The nanobody in this design run covers a patch of a glutaredoxin-like protein from Actinomycetota that is made mostly of loops, with the start of a helix at one side. The patch offers aromatic rings, opposite charges and exposed backbone.

Target sequence: MAANEIEFYWRPGCPFCAMLRDDVERSGLPFTDVNIWEEPEAAARVRSVADGNETVPTVFVGEHALVNPSIGELTALVRAEAPELLPGN

Starting nanobody: QVQLAETGGGLVQPGGARTLSCAASESLSSLSVMGWYRQAPGKPRELVAEINRDGRTAYGDSLKGRFTISRDNAANTVNLQMNNLAPEDTALYYCNAMDIAYGAITDYWGQGTQVTVSS

In silico complex, binder last:
């Protein structure tokens, strides 16, 4: 029910994943990396929200999924659904 | 959904050669990359070779020029010529197609074809 973490789904060799990860790090949002090549269930989870495709980067905020979001889109979702994750400044 | 079909796996003697082939069920975007990855039991998946539609290639570090990738855009196929095979090349070889669109990567995978190098 409560969205209490951000999960960043990526795969090795993805420059778009690296770019978004940098943005998330600079924003101060807490997150966990999930390498979909190491975790078959993670790849399946991405397929469940990306029209059956293994599309990265994909970010989860609790149960909410964003396929290939901007940092602005991610921050807006966090503010709406998990504001406790916003940096405390 | 793009489907990839691999052929060419099997048992080969050390020092031998083998060609793997992969056909995609439909044409891929101009930015697509096709290639091969391999995975041996207990090891992470590693790049073997990849090639874009323009013919630019990249190879895994441990292959030392023994492998050559080629691509036929009209046939939607990619081929991997493997020479001087050694026991360390034993692995399940997966065809991969990586499509790049809208600032994201979408991967397609074959089921894999086993290459086994024995004495």
């Amino acid at each position: 029910m409560a969205a209490n973490e951000i999960e960043f789904y990526w795969r090795p060799g993805c420059p778009f994943c690296a770019m978004l990860r940098d943005d998330v790090e600079r924003s101060g949002l807490p997150f966990t990396d999930v390498n979909i090549w190491e975790e078959p269930e993670a790849a399946a989870r991405v397929r469940s929200v990306a029209d059956g495709n293994e599309t990265v980067p994909t970010v989860f905020v609790g149960e909410h999924a964003l396929v290939n979001p901007s940092i602005g889109e991610l921050t807006a979702l966090v503010r709406a659904e998990a504001p406790e994750l916003l940096p405390g400044n | 959904q793009v489907q990839l079909a691999e052929t060419g796996g099997g048992l080969v003697q050390p020092g031998g050669a083998r060609t793997l082939s992969c056909a995609a069920s439909e044409s891929l975007s101009s930015l697509s990359v096709m290639g091969w990855y391999r995975q041996a039991p207990g090891k992470p998946r590693e790049l073997v070779a990849e090639i874009n539609r323009d013919g630019r290639t990249a190879y895994g570090d441990s292959l030392k020029g023994r492998f050559t990738i080629s691509r036929d855009n009209a046939a939607n196929t990619v081929n991997l010529q493997m020479n001087n095979l050694a026991p360390e090349d034993t692995a399940l070889y997966y065809c991969n197609a990586m499509d790049i669109a809208y600032g994201a990567i979408t991967d397609y995978w074959g089921q894999g074809t086993q290459v086994t190098v024995s004495s």

Residues are numbered sequentially along each chain, without an antibody numbering scheme. All structures and effects on binding described here are computed, and none comes from a laboratory test.

The binder's CDR3 loop runs from the target's Phe16 and Asn68, along target residues 53 to 56, to the target's Arg11. The binder's framework residues Tyr37, Arg45 and Trp109 rest against the target's Trp37. Every edit is to the binder, and each design is compared with the template, meaning the best design so far.

What does Tyr102→Arg + Ile105→Met do in CDR3?

Prediction: The design scores below the template. Arg102 keeps the backbone hydrogen bond to the target's Asn68. Met105 keeps its backbone bond to target Val56 and its contact with Cys14, but trades Phe16 for Arg11. Either edit could be responsible.

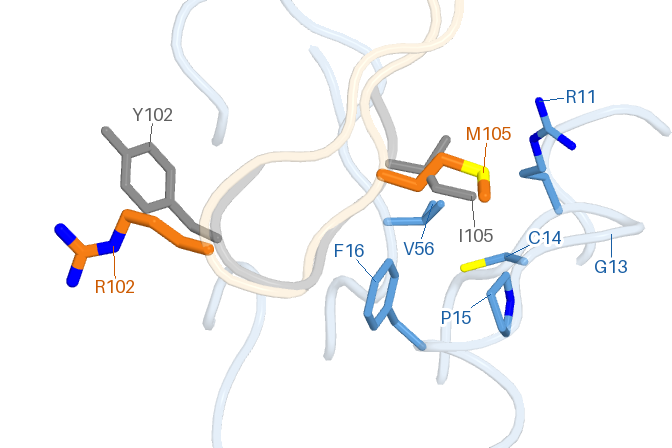
Ile105→Met and Tyr102→Arg near target Arg11, Cys14, Phe16 and Val56, with old side chains gray, new ones orange and target residues blue. In every panel, a dashed line is a polar contact in that particular model; only those that persist from model to model count as bonds in the text.

How does Tyr102→Phe + Ile105→Val + Thr106→Asp + Asp107→Tyr fare?

Prediction: It scores far below the template, with no reliable placement on the target. In the template, Thr106 hydrogen-bonds to target Thr55, and Asp107 forms a salt bridge with target Arg11. Tyrosine cannot supply that charge, though any of these edits may contribute.

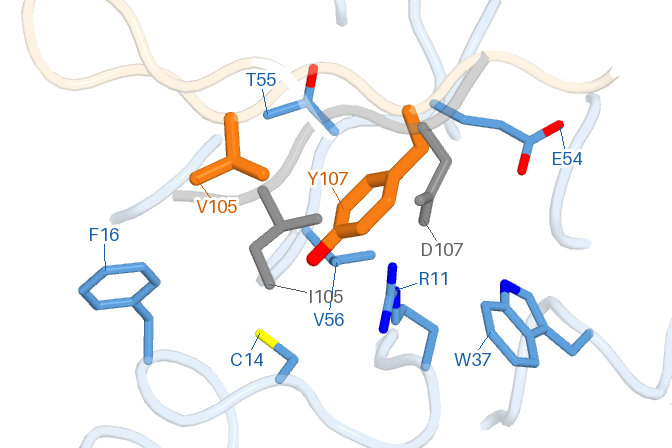
Ile105→Val and Asp107→Tyr, overlaid on the template's pose, near target Arg11, Cys14 and Phe16.

What about Gly103→Glu + Asp107→His?

Prediction: Computed affinity decreases sharply, and the binding position becomes uncertain. Gly103 only grazes target Phe16, Pro57 and Asn68. Glutamate may constrain the loop there, while histidine lacks the negative charge that paired with target Arg11.

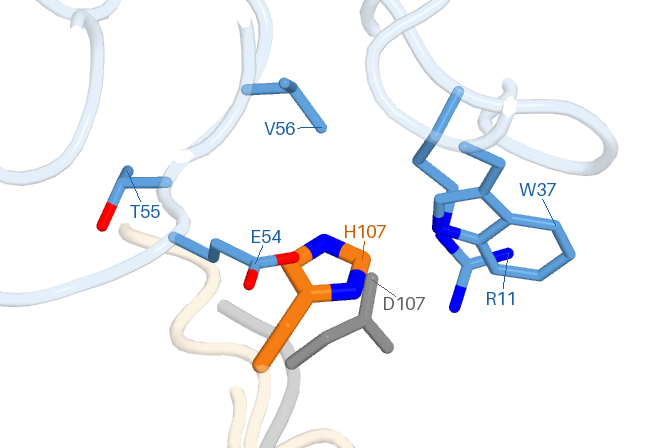
Asp107→His, overlaid on the template's pose, near target Arg11 and Glu54.

What follows from Leu31→Gly + Met34→Arg + Ile105→Ser + Asp107→Ser?

Prediction: The result is far inferior by the score and has no dependable pose. The two CDR1 positions had no stable target contact. The serines give up both a hydrophobic side chain against target Cys14 and Phe16 and the charge facing Arg11.

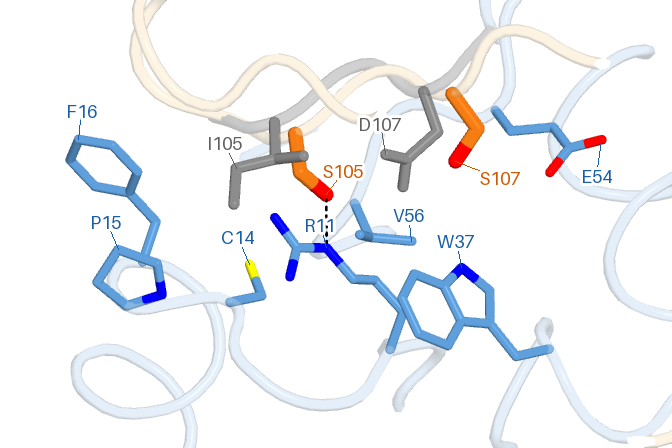
Ile105→Ser and Asp107→Ser near target Arg11, Cys14 and Phe16.

Where does Tyr102→Trp + Gly103→Gln + Asp107→Asn + Tyr108→Phe land?

Prediction: It scores far below the template, without a convincing docked structure. Asparagine has roughly aspartate's shape but no charge, which points to the salt bridge with target Arg11. The accompanying edits leave that unproven.

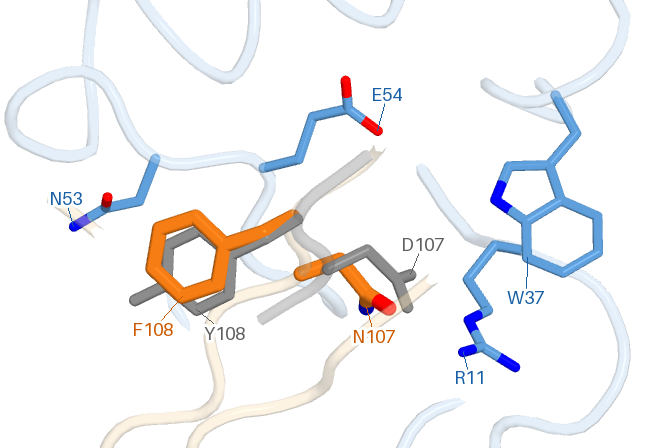
Asp107→Asn and Tyr108→Phe, overlaid on the template's pose, near target Arg11 and Asn53.

What happens with Ile100→Tyr + Gly103→Ala + Ala104→Lys + Tyr108→Val?

Prediction: This set is predicted to diminish binding greatly, leaving the pose unresolved even with Asp107 intact. Ile100 lay against target Phe16 and Ala104 against target Asn68, and bulkier replacements may not fit there.

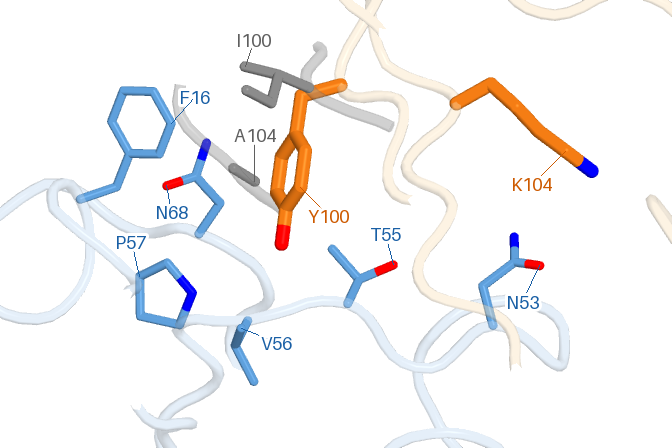
Ile100→Tyr and Ala104→Lys, overlaid on the template's pose, near target Phe16 and Asn68.

What is the effect of Ala58→Ser + Met98→Ile?

Prediction: The pair is predicted to boost binding and becomes the template. Position 58, in CDR2, has no stable target contact before or after. Ile98 only brushes target Arg11, against which methionine had packed. These contacts do not explain the gain.

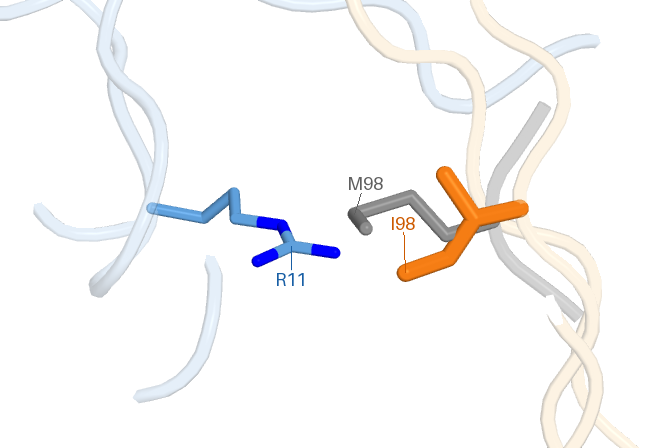
Met98→Ile beside target Arg11.

How does Ala104→Thr + Thr106→Phe compare?

Prediction: It scores far below the template and cannot be placed with confidence. Thr106 sat against target Asn53 and hydrogen-bonded to Thr55. Phenylalanine brings a large ring and no hydroxyl, while threonine at 104 adds a branch beside target Asn68.

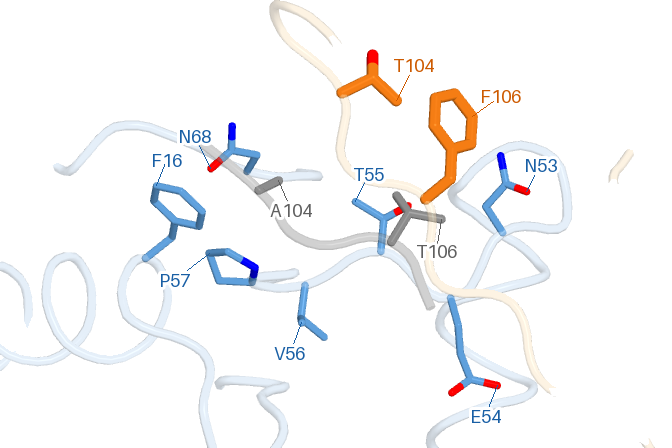
Ala104→Thr and Thr106→Phe, overlaid on the template's pose, near target Asn53, Thr55 and Asn68.

What comes of Ser30→Arg + Leu31→Phe + Asn52→Asp + Ile105→Met?

Prediction: Modelled affinity increases, and all four edits enter the template. The CDR1 and CDR2 positions remain without stable target contacts. Met105 again swaps target Phe16 for Arg11 while holding Cys14 and Val56. The binder's Asp107 also no longer sits close to the like-charged target Glu54, which may ease repulsion. Since Met105 also appeared in the lower-scoring design with Arg102, it cannot simply take the credit.

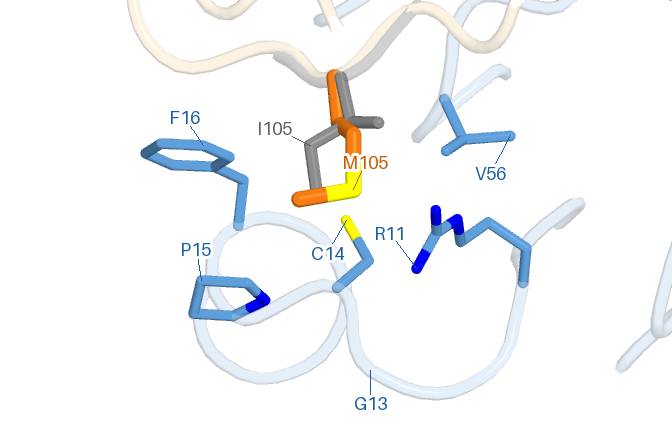
Ile105→Met near target Arg11, Cys14, Phe16 and Val56.

How does the loop respond to Tyr102→Gly + Gly103→Asp + Met105→Phe + Tyr108→Phe?

Prediction: The design is inferior by the score. Gly102 loses the backbone bond to target Asn68, and Asp103 takes it over. Phe105 spreads onto target Pro15, Phe16 and Val56, while position 108 still just skims target Asn53. The binder's Asp107 is again near target Glu54, which may offset the extra packing.

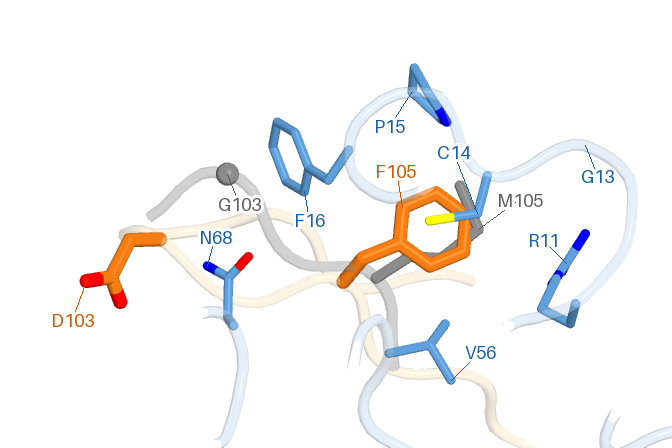
Met105→Phe and Gly103→Asp near target Cys14, Pro15, Phe16 and Asn68.

What does Ala104→Val + Thr106→Asp change?

Prediction: Expected affinity decreases steeply. Val104 reaches target Thr55 and Val56 as well as Asn68. Asp106 still hydrogen-bonds to target Thr55 but loses the packing on Asn53. Another acid near target Glu54 may be unwelcome, or valine may crowd the loop.

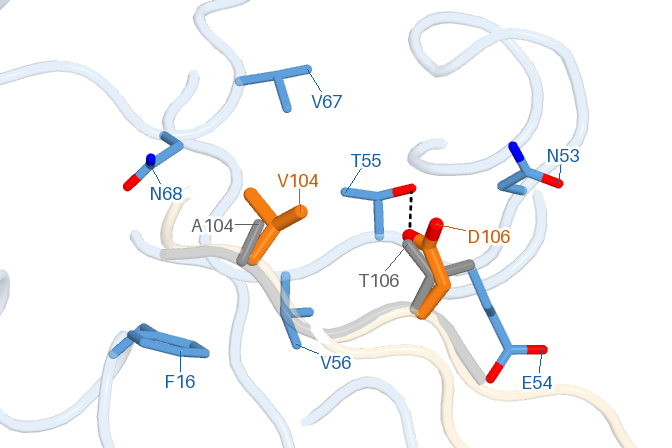
Ala104→Val and Thr106→Asp near target Asn53, Glu54, Thr55 and Asn68.

What about Ile98→Leu + Ile100→Ser + Tyr102→Phe + Ala104→Ile?

Prediction: It scores below the template. Leu98 touches target Arg11 as lightly as isoleucine did, and Ser100 largely gives up target Phe16, toward which the binder's Met105 shifts from Arg11. The backbone bond to target Asn68 passes from position 102 to Gly103, and Ile104 adds contact with target Thr55. Reduced hydrophobic cover from position 100 is one plausible cost.

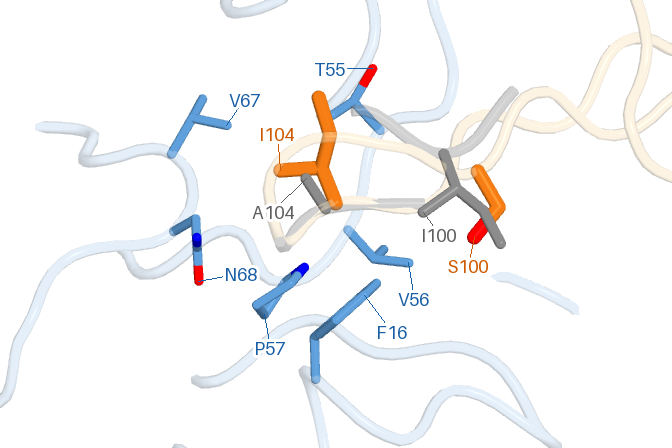
Ala104→Ile and Ile100→Ser near target Phe16, Thr55 and Asn68.

How does Gly103→Asn + Asp107→Asn turn out?

Prediction: These edits are predicted to diminish binding severely, and no trustworthy pose emerges. The loop loses both a flexible glycine and its charged partner for target Arg11, and the two effects cannot be separated.

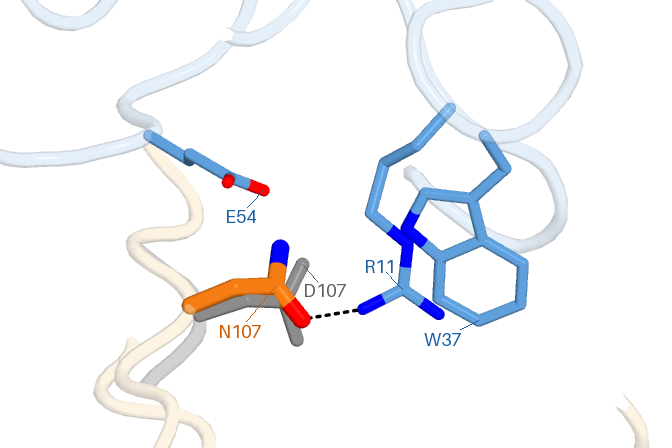
Asp107→Asn near target Arg11, Trp37 and Glu54.

Where does Ile100→Asp + Ala104→Val + Asp107→Glu + Tyr108→Gln stand?

Prediction: It scores far below the template, with its position on the target unsettled. Glutamate preserves the charge at 107 but extends it farther. Asp100 also puts a charge where isoleucine met target Phe16, probably a poor match for that ring.

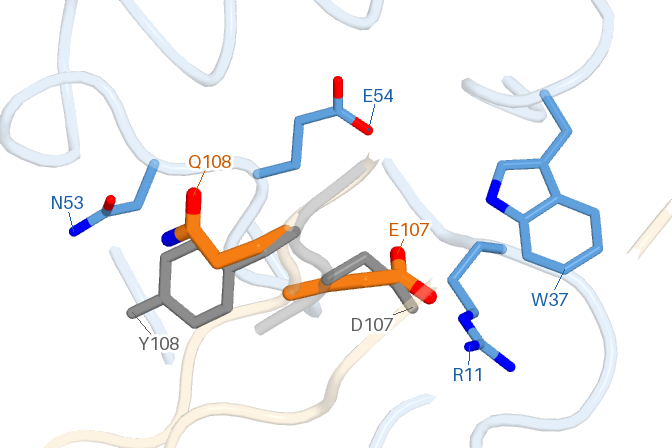
Asp107→Glu and Tyr108→Gln, overlaid on the template's pose, near target Arg11, Asn53 and Glu54.

What results from Ile98→Leu + Thr106→Ala?

Prediction: The pair is far inferior by the score. Position 98 keeps its faint contact with target Arg11. Ala106 rests on target Thr55 but loses the hydrogen bond to it and the packing on Asn53. The binder's Tyr108 now packs on target Asn53, and its Met105 on target Phe16, evidently without compensating. The missing hydroxyl is a likely cause.

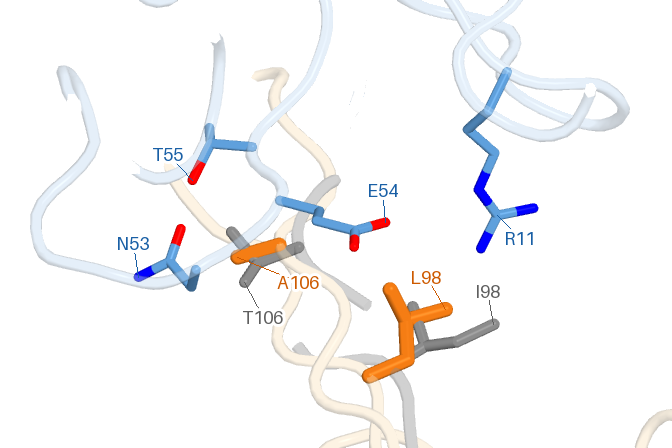
Thr106→Ala and Ile98→Leu near target Arg11, Asn53 and Thr55.

What does Thr106→Pro + Asp107→Glu do?

Prediction: Computed affinity decreases greatly, and the complex has no well-defined pose. Proline removes the hydroxyl that met target Thr55. It also constrains the chain between positions 105 and 107, which form backbone bonds with target Val56 and Glu54. The longer acid may additionally misplace the charge facing target Arg11.

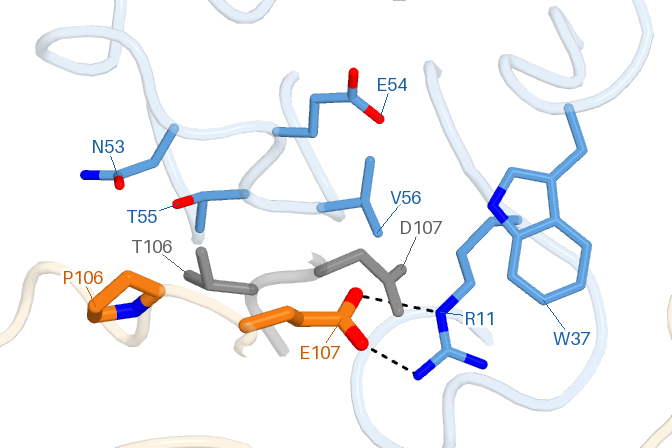
Asp107→Glu and Thr106→Pro near target Arg11, Glu54, Thr55 and Val56.

The best design overall carries Ser30→Arg + Leu31→Phe + Asn52→Asp + Ala58→Ser + Met98→Ile + Ile105→Met. It scores far above the starting nanobody, and its predicted interface is moderately confident.

Final sequence: QVQLAETGGGLVQPGGARTLSCAASESLSRFSVMGWYRQAPGKPRELVAEIDRDGRTSYGDSLKGRFTISRDNAANTVNLQMNNLAPEDTALYYCNAIDIAYGAMTDYWGQGTQVTVSS

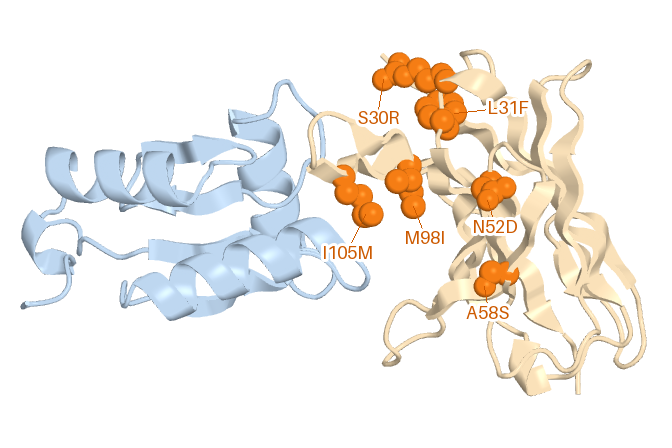
The whole final complex, with the target pale blue, the binder pale orange and side chains that differ from the start shown as orange spheres.

For this target, the predictions favor a CDR3 that pairs its backbone with the target's Glu54 and Val56. Along that stretch, they favor a hydrophobic residue such as methionine at 105 against target Cys14, threonine at 106 to hydrogen-bond with target Thr55, and aspartate at 107 facing target Arg11. Every design that changed 106 or 107 scores far lower, even with glutamate at 107, although neither position was edited alone.

Nearby, they favor hydrophobic Ile100 on target Phe16, Tyr102 with its backbone bond to target Asn68, and small residues at 103 and 104. The binder's Tyr37, Arg45 and Trp109, never edited, still pack on target Trp37, and Trp109 also hydrogen-bonds to target Glu54 in the final model.

The predictions argue against polar replacements at 100, added bulk at 103 and 104, and negative charge crowded against target Glu54. Extra contacts are no guarantee of a higher score, and both predicted gains leave positions 100 to 104, 106 and 107 unchanged.